# A nanobody against the Naegleria cyclin-dependent kinases regulatory subunit

Target: MSEDISKEFNYSDKYYDDQNEYRHVTLPREFGNRVFKHFDGKLLAEEEWRGIGIEMSRGWVHYGYSPSEHHILLFYRKFSGNGVTPRVKQEQQYQKIIEERETL

Starting nanobody: QVQLQESGGGLVQAGGSLRLSCATSTHSFSISTMAWFRQAPGKEREFVAVLDLIFGTTDYANSVKNRFTISRDNAKNTVYLQMNSLKPEDTAVYYCAASASYRISRRPEDYGNWGQGTQVTVSS

A model of the two together, with the target as the first chain:
Amino acid sequence: MSEDISKEFNYSDKYYDDQNEYRHVTLPREFGNRVFKHFDGKLLAEEEWRGIGIEMSRGWVHYGYSPSEHHILLFYRKFSGNGVTPRVKQEQQYQKIIEERETL
Amino acid sequence: QVQLQESGGGLVQAGGSLRLSCATSTHSFSISTMAWFRQAPGKEREFVAVLDLIFGTTDYANSVKNRFTISRDNAKNTVYLQMNSLKPEDTAVYYCAASASYRISRRPEDYGNWGQGTQVTVSS
Repeated sequence: MSEDISKEFNYSDKYYDDQNEYRHVTLPREFGNRVFKHFDGKLLAEEEWRGIGIEMSRGWVHYGYSPSEHHILLFYRKFSGNGVTPRVKQEQQYQKIIEERETL
Repeated sequence: QVQLQESGGGLVQAGGSLRLSCATSTHSFSISTMAWFRQAPGKEREFVAVLDLIFGTTDYANSVKNRFTISRDNAKNTVYLQMNSLKPEDTAVYYCAASASYRISRRPEDYGNWGQGTQVTVSS
């Protein structure tokens, strides 16, 4: 039924730098504050954040809590795709469009 | 490397009370749910009570509801089972169990860590 609080977790879209992909997971405020207290503000190992109901593919690392919003957990993962991150690829495609327009 | 140790079992007359304790090692992984199960000779292990350590949600088997209470100490090291109005059918080995998941469950297979058990015997 609708008793499972993990169904209320909000998973952000992924965002990238040159080397990593990132996302954050927003827990309901009261639940997130209790999680923060239960773990004494420490970072969660994979077994631990899976234990509180966060479901993501493997390789994600909890590296922080959002400042002043401890119910928001911050994750990163090394980009494992072939080639460059989507951010770099998107930038390359934009440059190609500009170059094509300049040659005409 | 999580070690669970039950204590507090023994022999008691029907109508009496016992308090079981389940202590964890100080070097344990974080545990988010703790439960009690029991097993009488020749029977399957059955659910007794469960406590979620994040919200404090509890659940009890119908056979023990209103007689047994699961609780924890302030230091988060020990979970208790207070057993009142004991009956001969409560005679069993009592096990504590632990899970990294906050989701409470009545199923033994959902628990990854178990104690060795403590005997409770209720005479008439």

The site was largely helical. The target's Ile5, Phe31 and Ile52 offered hydrophobic surface, Arg34 and His38 lay along one helix, and Asp4, Glu47 and Glu48 supplied negative charge. The nanobody engaged it with all three CDR loops. Numbering runs sequentially along each chain, without an antibody scheme.

All structures and outcomes here are model predictions, and experiments might show different effects. Each design was made from the best one so far, the incumbent, and compared with it.

## CDR2 and the surface around the target's Phe31

The first design, F55E/S101N, ranked far lower than the starting nanobody. The binder's Phe55, in CDR2, had rested against the target's Ile5, Phe31 and Arg34, while Ser101 in CDR3 only grazed the target's Gly51. The mutant could not be placed with confidence, and the two mutations could not be judged separately.

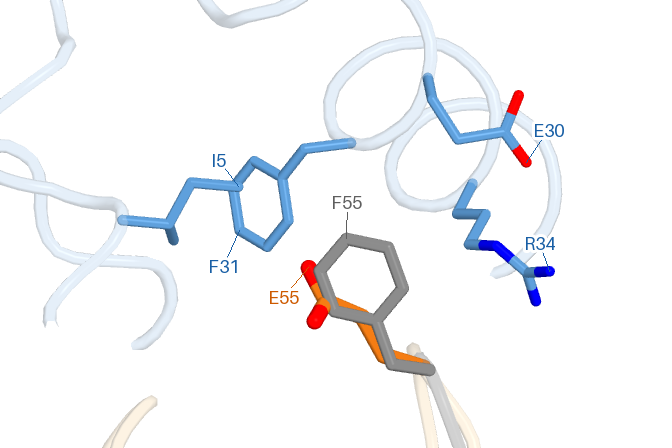
F55E (old side chain gray, new orange) overlaid on the earlier pose, with the target's Ile5, Glu30, Phe31 and Arg34 in blue. Dashes in these pictures mark polar contacts in a single prediction; some don't hold up in repeat predictions, and the text doesn't count them.

With F55E alone, predicted binding was again much weaker. No reliable pose emerged, so this mutation was enough to disrupt the modelled complex. Glutamate might seem a good partner for the target's Arg34, but it probably could not replace an aromatic ring against Ile5 and Phe31, where burying a charge would be costly.

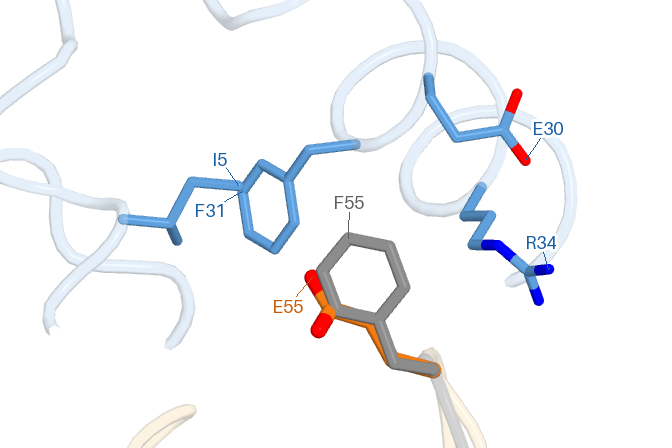
F55E overlaid on the earlier pose, near the target's Ile5, Phe31 and Arg34.

F29I/F55E also underperformed badly in silico. The binder's Phe29, in CDR1, had no consistent target contact, and the mutant's placement was uncertain. Since F55E alone had the same effect, little could be learned about isoleucine at position 29.

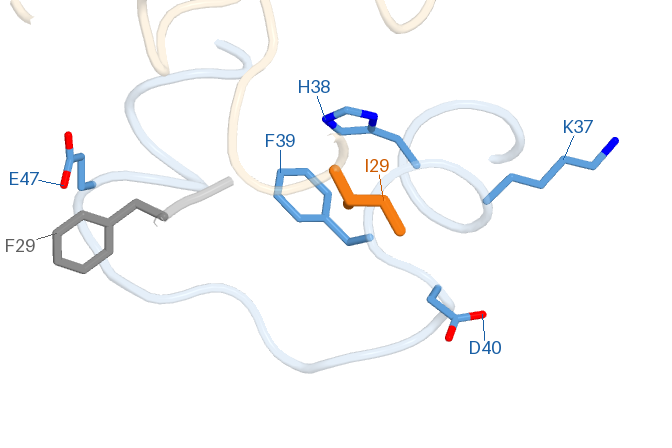
F29I overlaid on the earlier pose, near the target's His38, Phe39 and Glu47.

I54K/Y102F was predicted to be strongly deleterious. The binder's Ile54 had lain against the target's Arg34, Val35 and His38, with a backbone hydrogen bond to Arg34. Tyr102 in CDR3 had touched the target's Ile5, Phe31 and Ile52 and hydrogen-bonded to Asp4 and Gly51. No dependable pose remained. Lysine beside an arginine could be repulsive, and phenylalanine lacks tyrosine's hydroxyl, but neither effect was isolated.

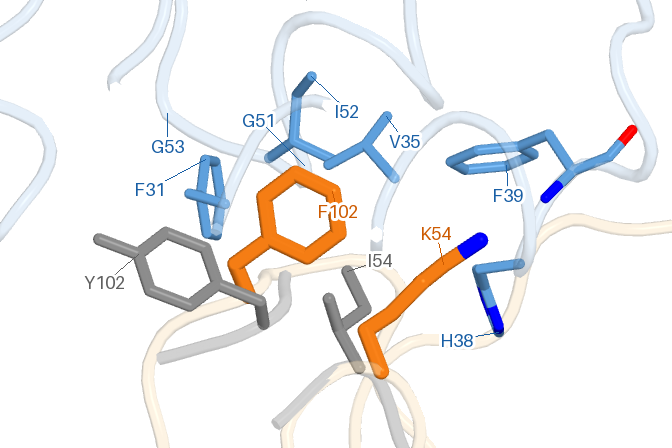
I54K/Y102F overlaid on the earlier pose, with the target's Phe31, Val35, His38 and Ile52.

## CDR1 and the target's His38, Glu47 and Glu48

F29Y/I31P ranked far higher and became the incumbent. Where Phe29 had found no steady partner, the binder's Tyr29 lay against the target's Glu47 and Glu48. Pro31 kept the backbone hydrogen bond that Ile31 had made to the target's His38. Proline restricts backbone motion and may have held CDR1 in a suitable shape, although the gain belonged to the pair.

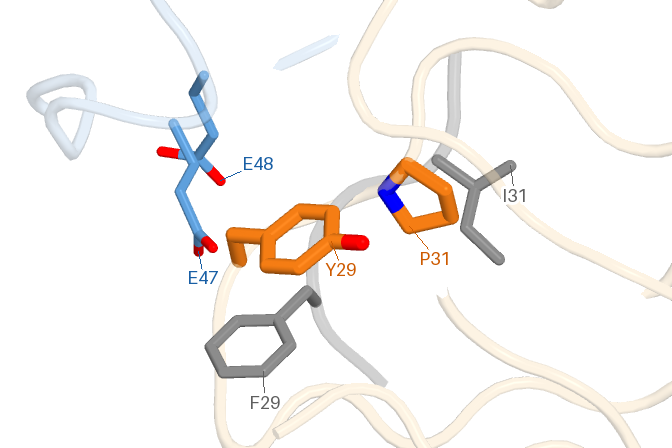
F29Y/I31P with the target's Glu47 and Glu48.

Predicted binding fell sharply with S32T/S101G. The binder's Ser32 had lightly brushed the target's His38, Phe39 and Ile52, and Ser101 had brushed Gly51. The mutant had no trustworthy pose. Threonine's extra methyl group may have crowded the interface, or glycine may have loosened CDR3.

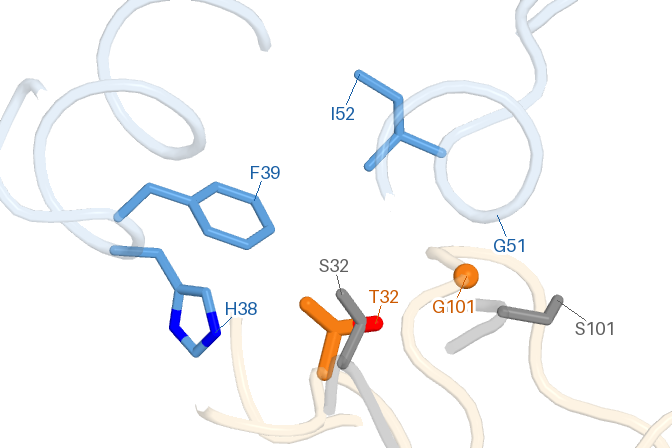
S32T/S101G with the target's His38, Phe39, Gly51 and Ile52.

Y29I outperformed the incumbent in silico and was carried forward with Pro31. The binder's Ile29 retained the contacts with the target's Glu47 and Glu48 and also touched Ala45. Neither a ring nor a hydroxyl was therefore required. A compact hydrophobic side chain probably fitted better against alanine and the nonpolar stems of the glutamates.

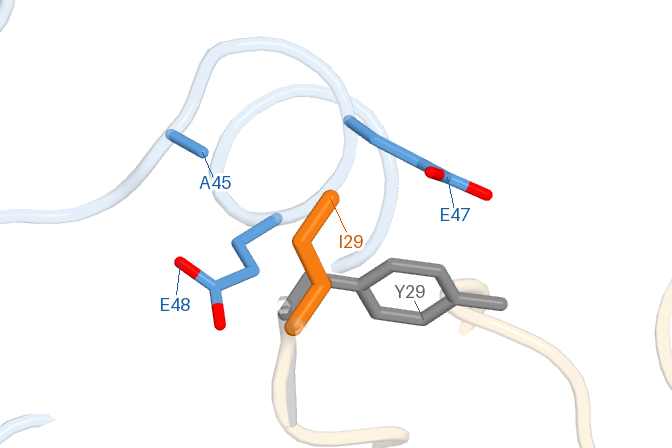
Y29I with the target's Ala45, Glu47 and Glu48.

## The interface around the target's Phe39

S32Y/R103H ranked far below the new incumbent. It put a large ring where the binder's Ser32 had just reached the target's His38, Phe39 and Ile52, and removed Arg103, the CDR3 residue that hydrogen-bonded to the target's Ser6. The mutant could not be positioned reliably. Crowding was plausible, as was histidine's shorter reach.

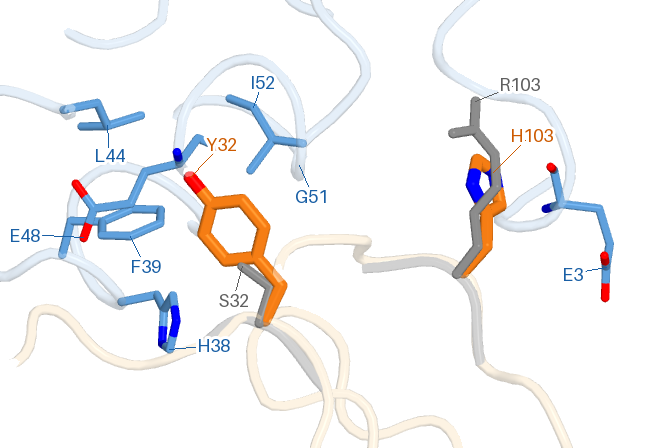
S32Y/R103H overlaid on the earlier pose, with the target's Glu3, His38, Phe39 and Ile52.

For S32K/L53N, predicted binding was much weaker. The nanobody adopted a different pose, in which its Lys32 formed a salt bridge with the target's Asp4. In CDR2, Leu53 had leaned on the target's His38, whereas Asn53 had no consistent contact. The new salt bridge evidently did not make up for leaving the earlier arrangement.

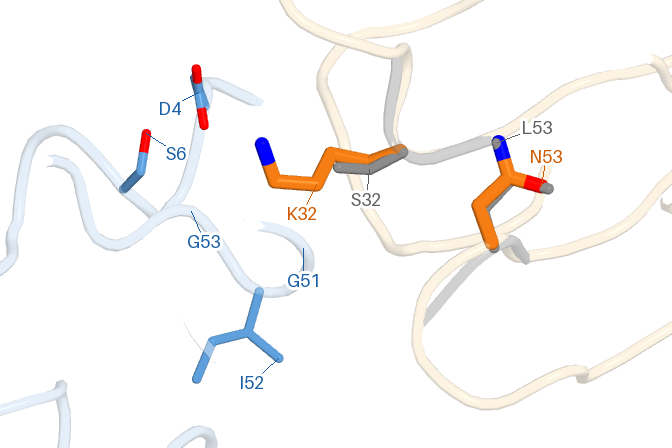
S32K/L53N with the old binder overlaid on the new pose, near the target's Asp4, Ser6 and Ile52.

S32V/Y102F was predicted to be deleterious. The binder's Val32 pressed against the target's Phe39. Phe102 preserved the contacts with the target's Ile5 and Ile52 and the backbone-to-backbone hydrogen bond with Gly51, and added contact with Phe31. The framework's Lys76 also gained a hydrogen bond to the backbone of the target's His38. These added contacts left the decline unexplained.

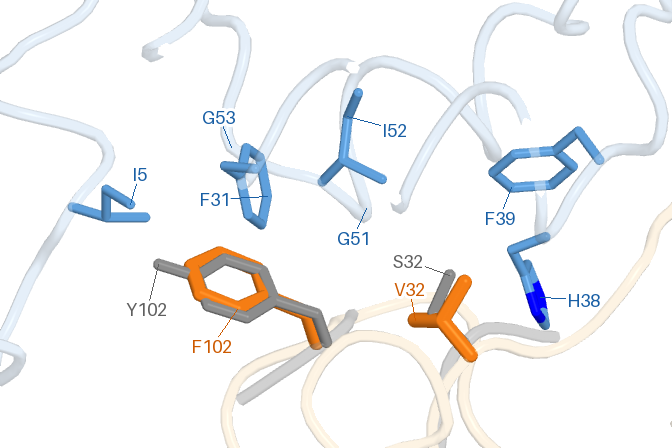
S32V/Y102F with the target's Ile5, Phe31, Phe39 and Ile52.

S30Y/L53Y ranked about level with the incumbent and was not kept. In CDR1, Tyr30 retained serine's contact with the target's Phe39 and its backbone hydrogen bond to Glu48, and also reached His38. Tyr53 lay against His38 as leucine had. The binder's Ser32 gained a hydrogen bond to His38, while Tyr102 lost contact with the target's Ile5. Both positions apparently had room for a ring, without net benefit.

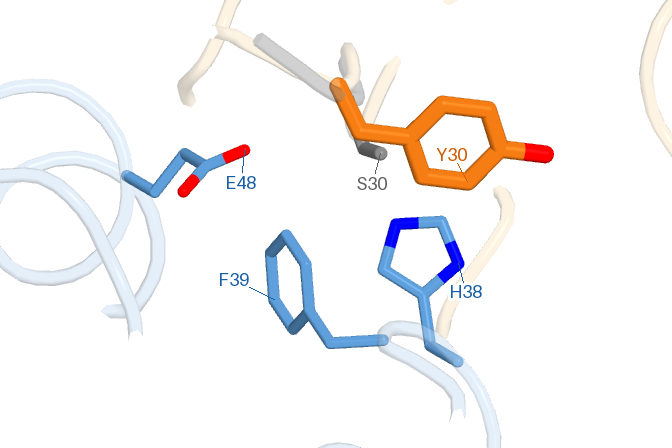
S30Y with the target's His38, Phe39 and Glu48.

I29S/P31V underperformed by a wide margin in silico. The binder's Ser29 touched the target's Phe39 instead of Ala45, Glu47 and Glu48, although Val31 kept the backbone hydrogen bond to His38. The binder's Ser30 lost contact with the target's Phe39, and Ile54 with the target's Phe31. Removing hydrophobic bulk and proline's restraint together may have unsettled CDR1.

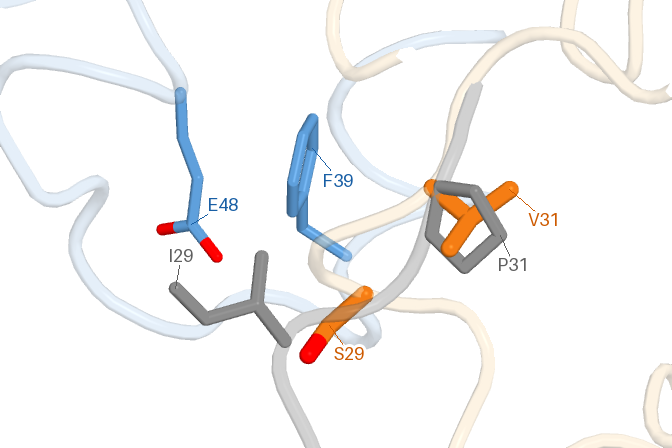
I29S/P31V with the old binder overlaid on the new pose, beside the target's Phe39 and Glu48.

## The contact loops and their supporting residues

Predicted binding was stronger with T33S/D52N, which became the incumbent. Neither binder position, 33 in CDR1 or 52 in CDR2, made steady target contact before or after, and Ile54 lost its backbone hydrogen bond to the target's Arg34. The contacts did not explain the gain. Removing a methyl group and a negative charge may have acted indirectly, through loop shape or electrostatics.

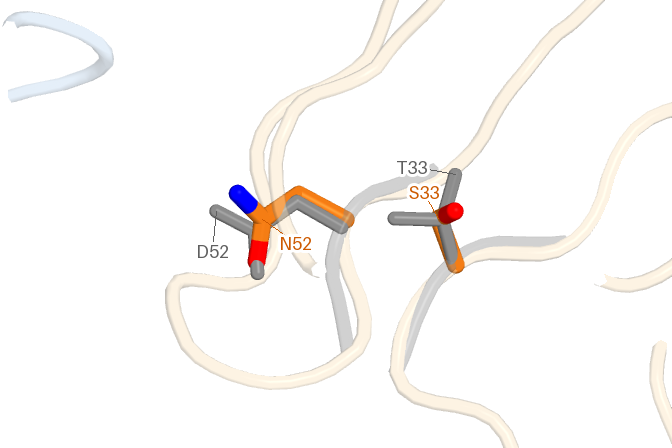
T33S/D52N, with no target residue close enough to be drawn.

R103K was predicted to be neutral, and arginine was retained. The binder's Arg103 had formed a salt bridge with the target's Asp4 and a hydrogen bond with Ser6, whereas Lys103 merely skimmed Glu3 and Ser6. Those specific bonds thus seemed dispensable, perhaps because lysine kept a positive charge near this acidic segment.

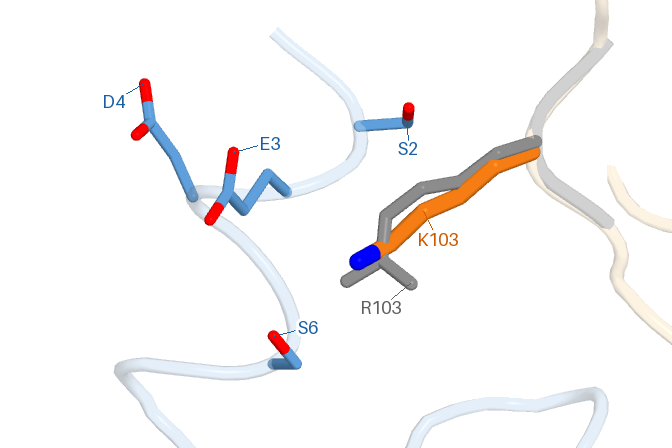
R103K with the target's Glu3, Asp4 and Ser6.

I29F/N52S ranked lower than the incumbent. The binder's Phe29 lay against the target's Glu47 and Glu48, as Ile29 had, and Ser52, like Asn52, had no regular partner. The contacts offered no explanation. The result agreed with the earlier preference for isoleucine over an aromatic ring, but N52S could equally have been responsible.

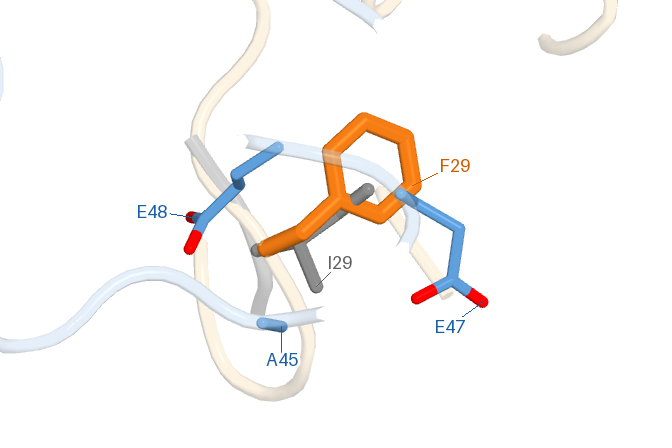
I29F with the target's Ala45, Glu47 and Glu48.

P31S weakened predicted binding. The binder's Ser31 still made the backbone hydrogen bond to the target's His38, but Ile29 lost contact with the target's Glu47. This single mutation suggested that proline mattered through the shape of CDR1, helping to position a neighbour, since the hydrogen bond had survived with every residue modelled there.

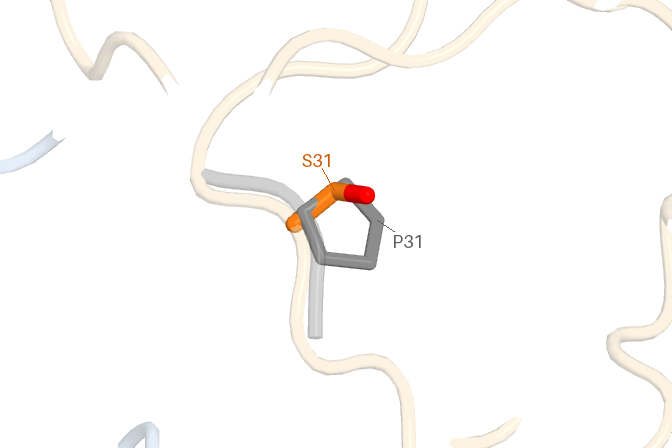
P31S, with no target residue close enough to be drawn.

S32T/I54V was predicted to be highly deleterious. The binder's Thr32 settled against the target's Phe39, and Val54 kept isoleucine's contacts with the target's Phe31, Arg34 and His38, but Tyr102 lost contact with Phe31. Extra bulk at 32 may have shifted the fit, or the shorter valine may have filled its space less well.

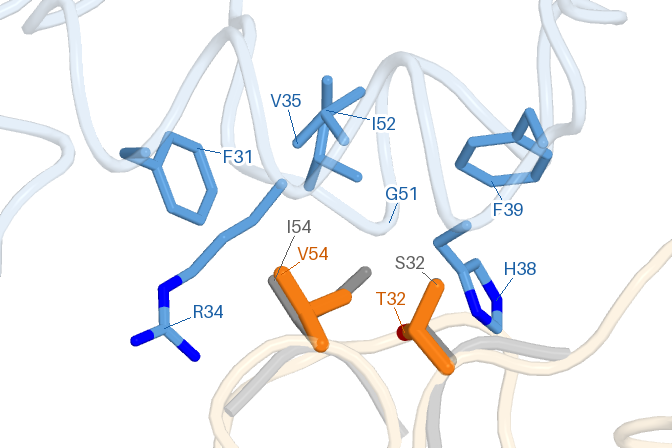
S32T/I54V with the target's Phe31, Arg34, His38 and Phe39.

S101N/Y111F left predicted binding essentially unchanged, and the incumbent stood. In CDR3, Asn101 only grazed the target's Gly51, as serine had, and position 111 had no steady target contact with either ring. The binder's Tyr102 lost contact with the target's Ile5 at no evident cost. Both mutated positions appeared peripheral.

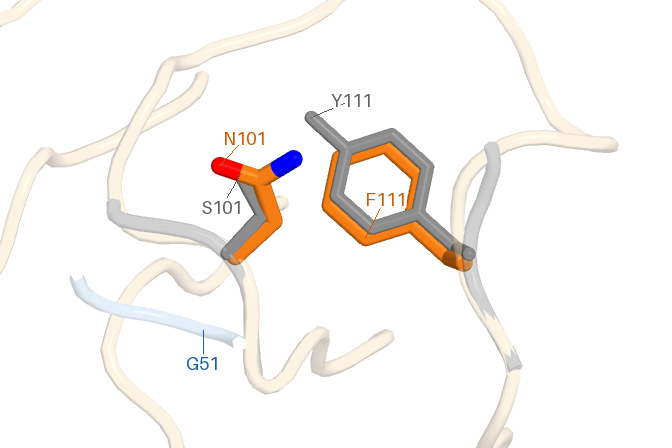
S101N/Y111F with the target's Gly51.

## What the target wants from a binder

The best design carried F29I/I31P/T33S/D52N. It ranked far above the starting nanobody, and its interface was predicted with confidence.

Final nanobody: QVQLQESGGGLVQAGGSLRLSCATSTHSISPSSMAWFRQAPGKEREFVAVLNLIFGTTDYANSVKNRFTISRDNAKNTVYLQMNSLKPEDTAVYYCAASASYRISRRPEDYGNWGQGTQVTVSS

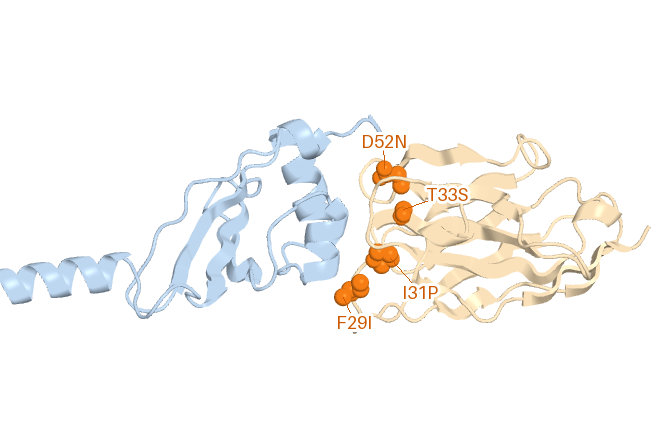
The final complex, with the target pale blue, the binder pale orange and side chains that differ from the start as orange spheres.

The predictions favored hydrophobic cover for the target's Phe31 and its surroundings. The binder's Ile54 and Phe55 lay against Phe31 and Arg34, with Leu53 and Ile54 against His38. Tyr102 covered the target's Ile5, Phe31 and Ile52 and bonded to the backbone of Gly51. Charge in this region was best avoided, clearly for glutamate at binder position 55 and tentatively for lysine at 54.

In CDR1, the predictions favored a compact hydrophobic Ile29 against the target's Glu47 and Glu48, and a rigid Pro31, with backbone hydrogen bonds from positions 30 and 31 to the target's Glu48 and His38. Keeping the small Ser32 was the safest choice: every design that enlarged it ranked lower, although each carried a second mutation. Ser33 and Asn52 were favored as a pair without steady target contact.

The rest of the interface included the binder's Ala100 against the target's Glu47 and the framework's Lys76 bonded to the backbone of Lys37 and His38. Binder position 103 accepted either arginine or lysine, and tyrosines at 30 and 53 were tolerated together. Added contacts alone were a poor guide, and the predictions generally favored designs that preserved the hydrophobic packing and the loop shapes thought to support it.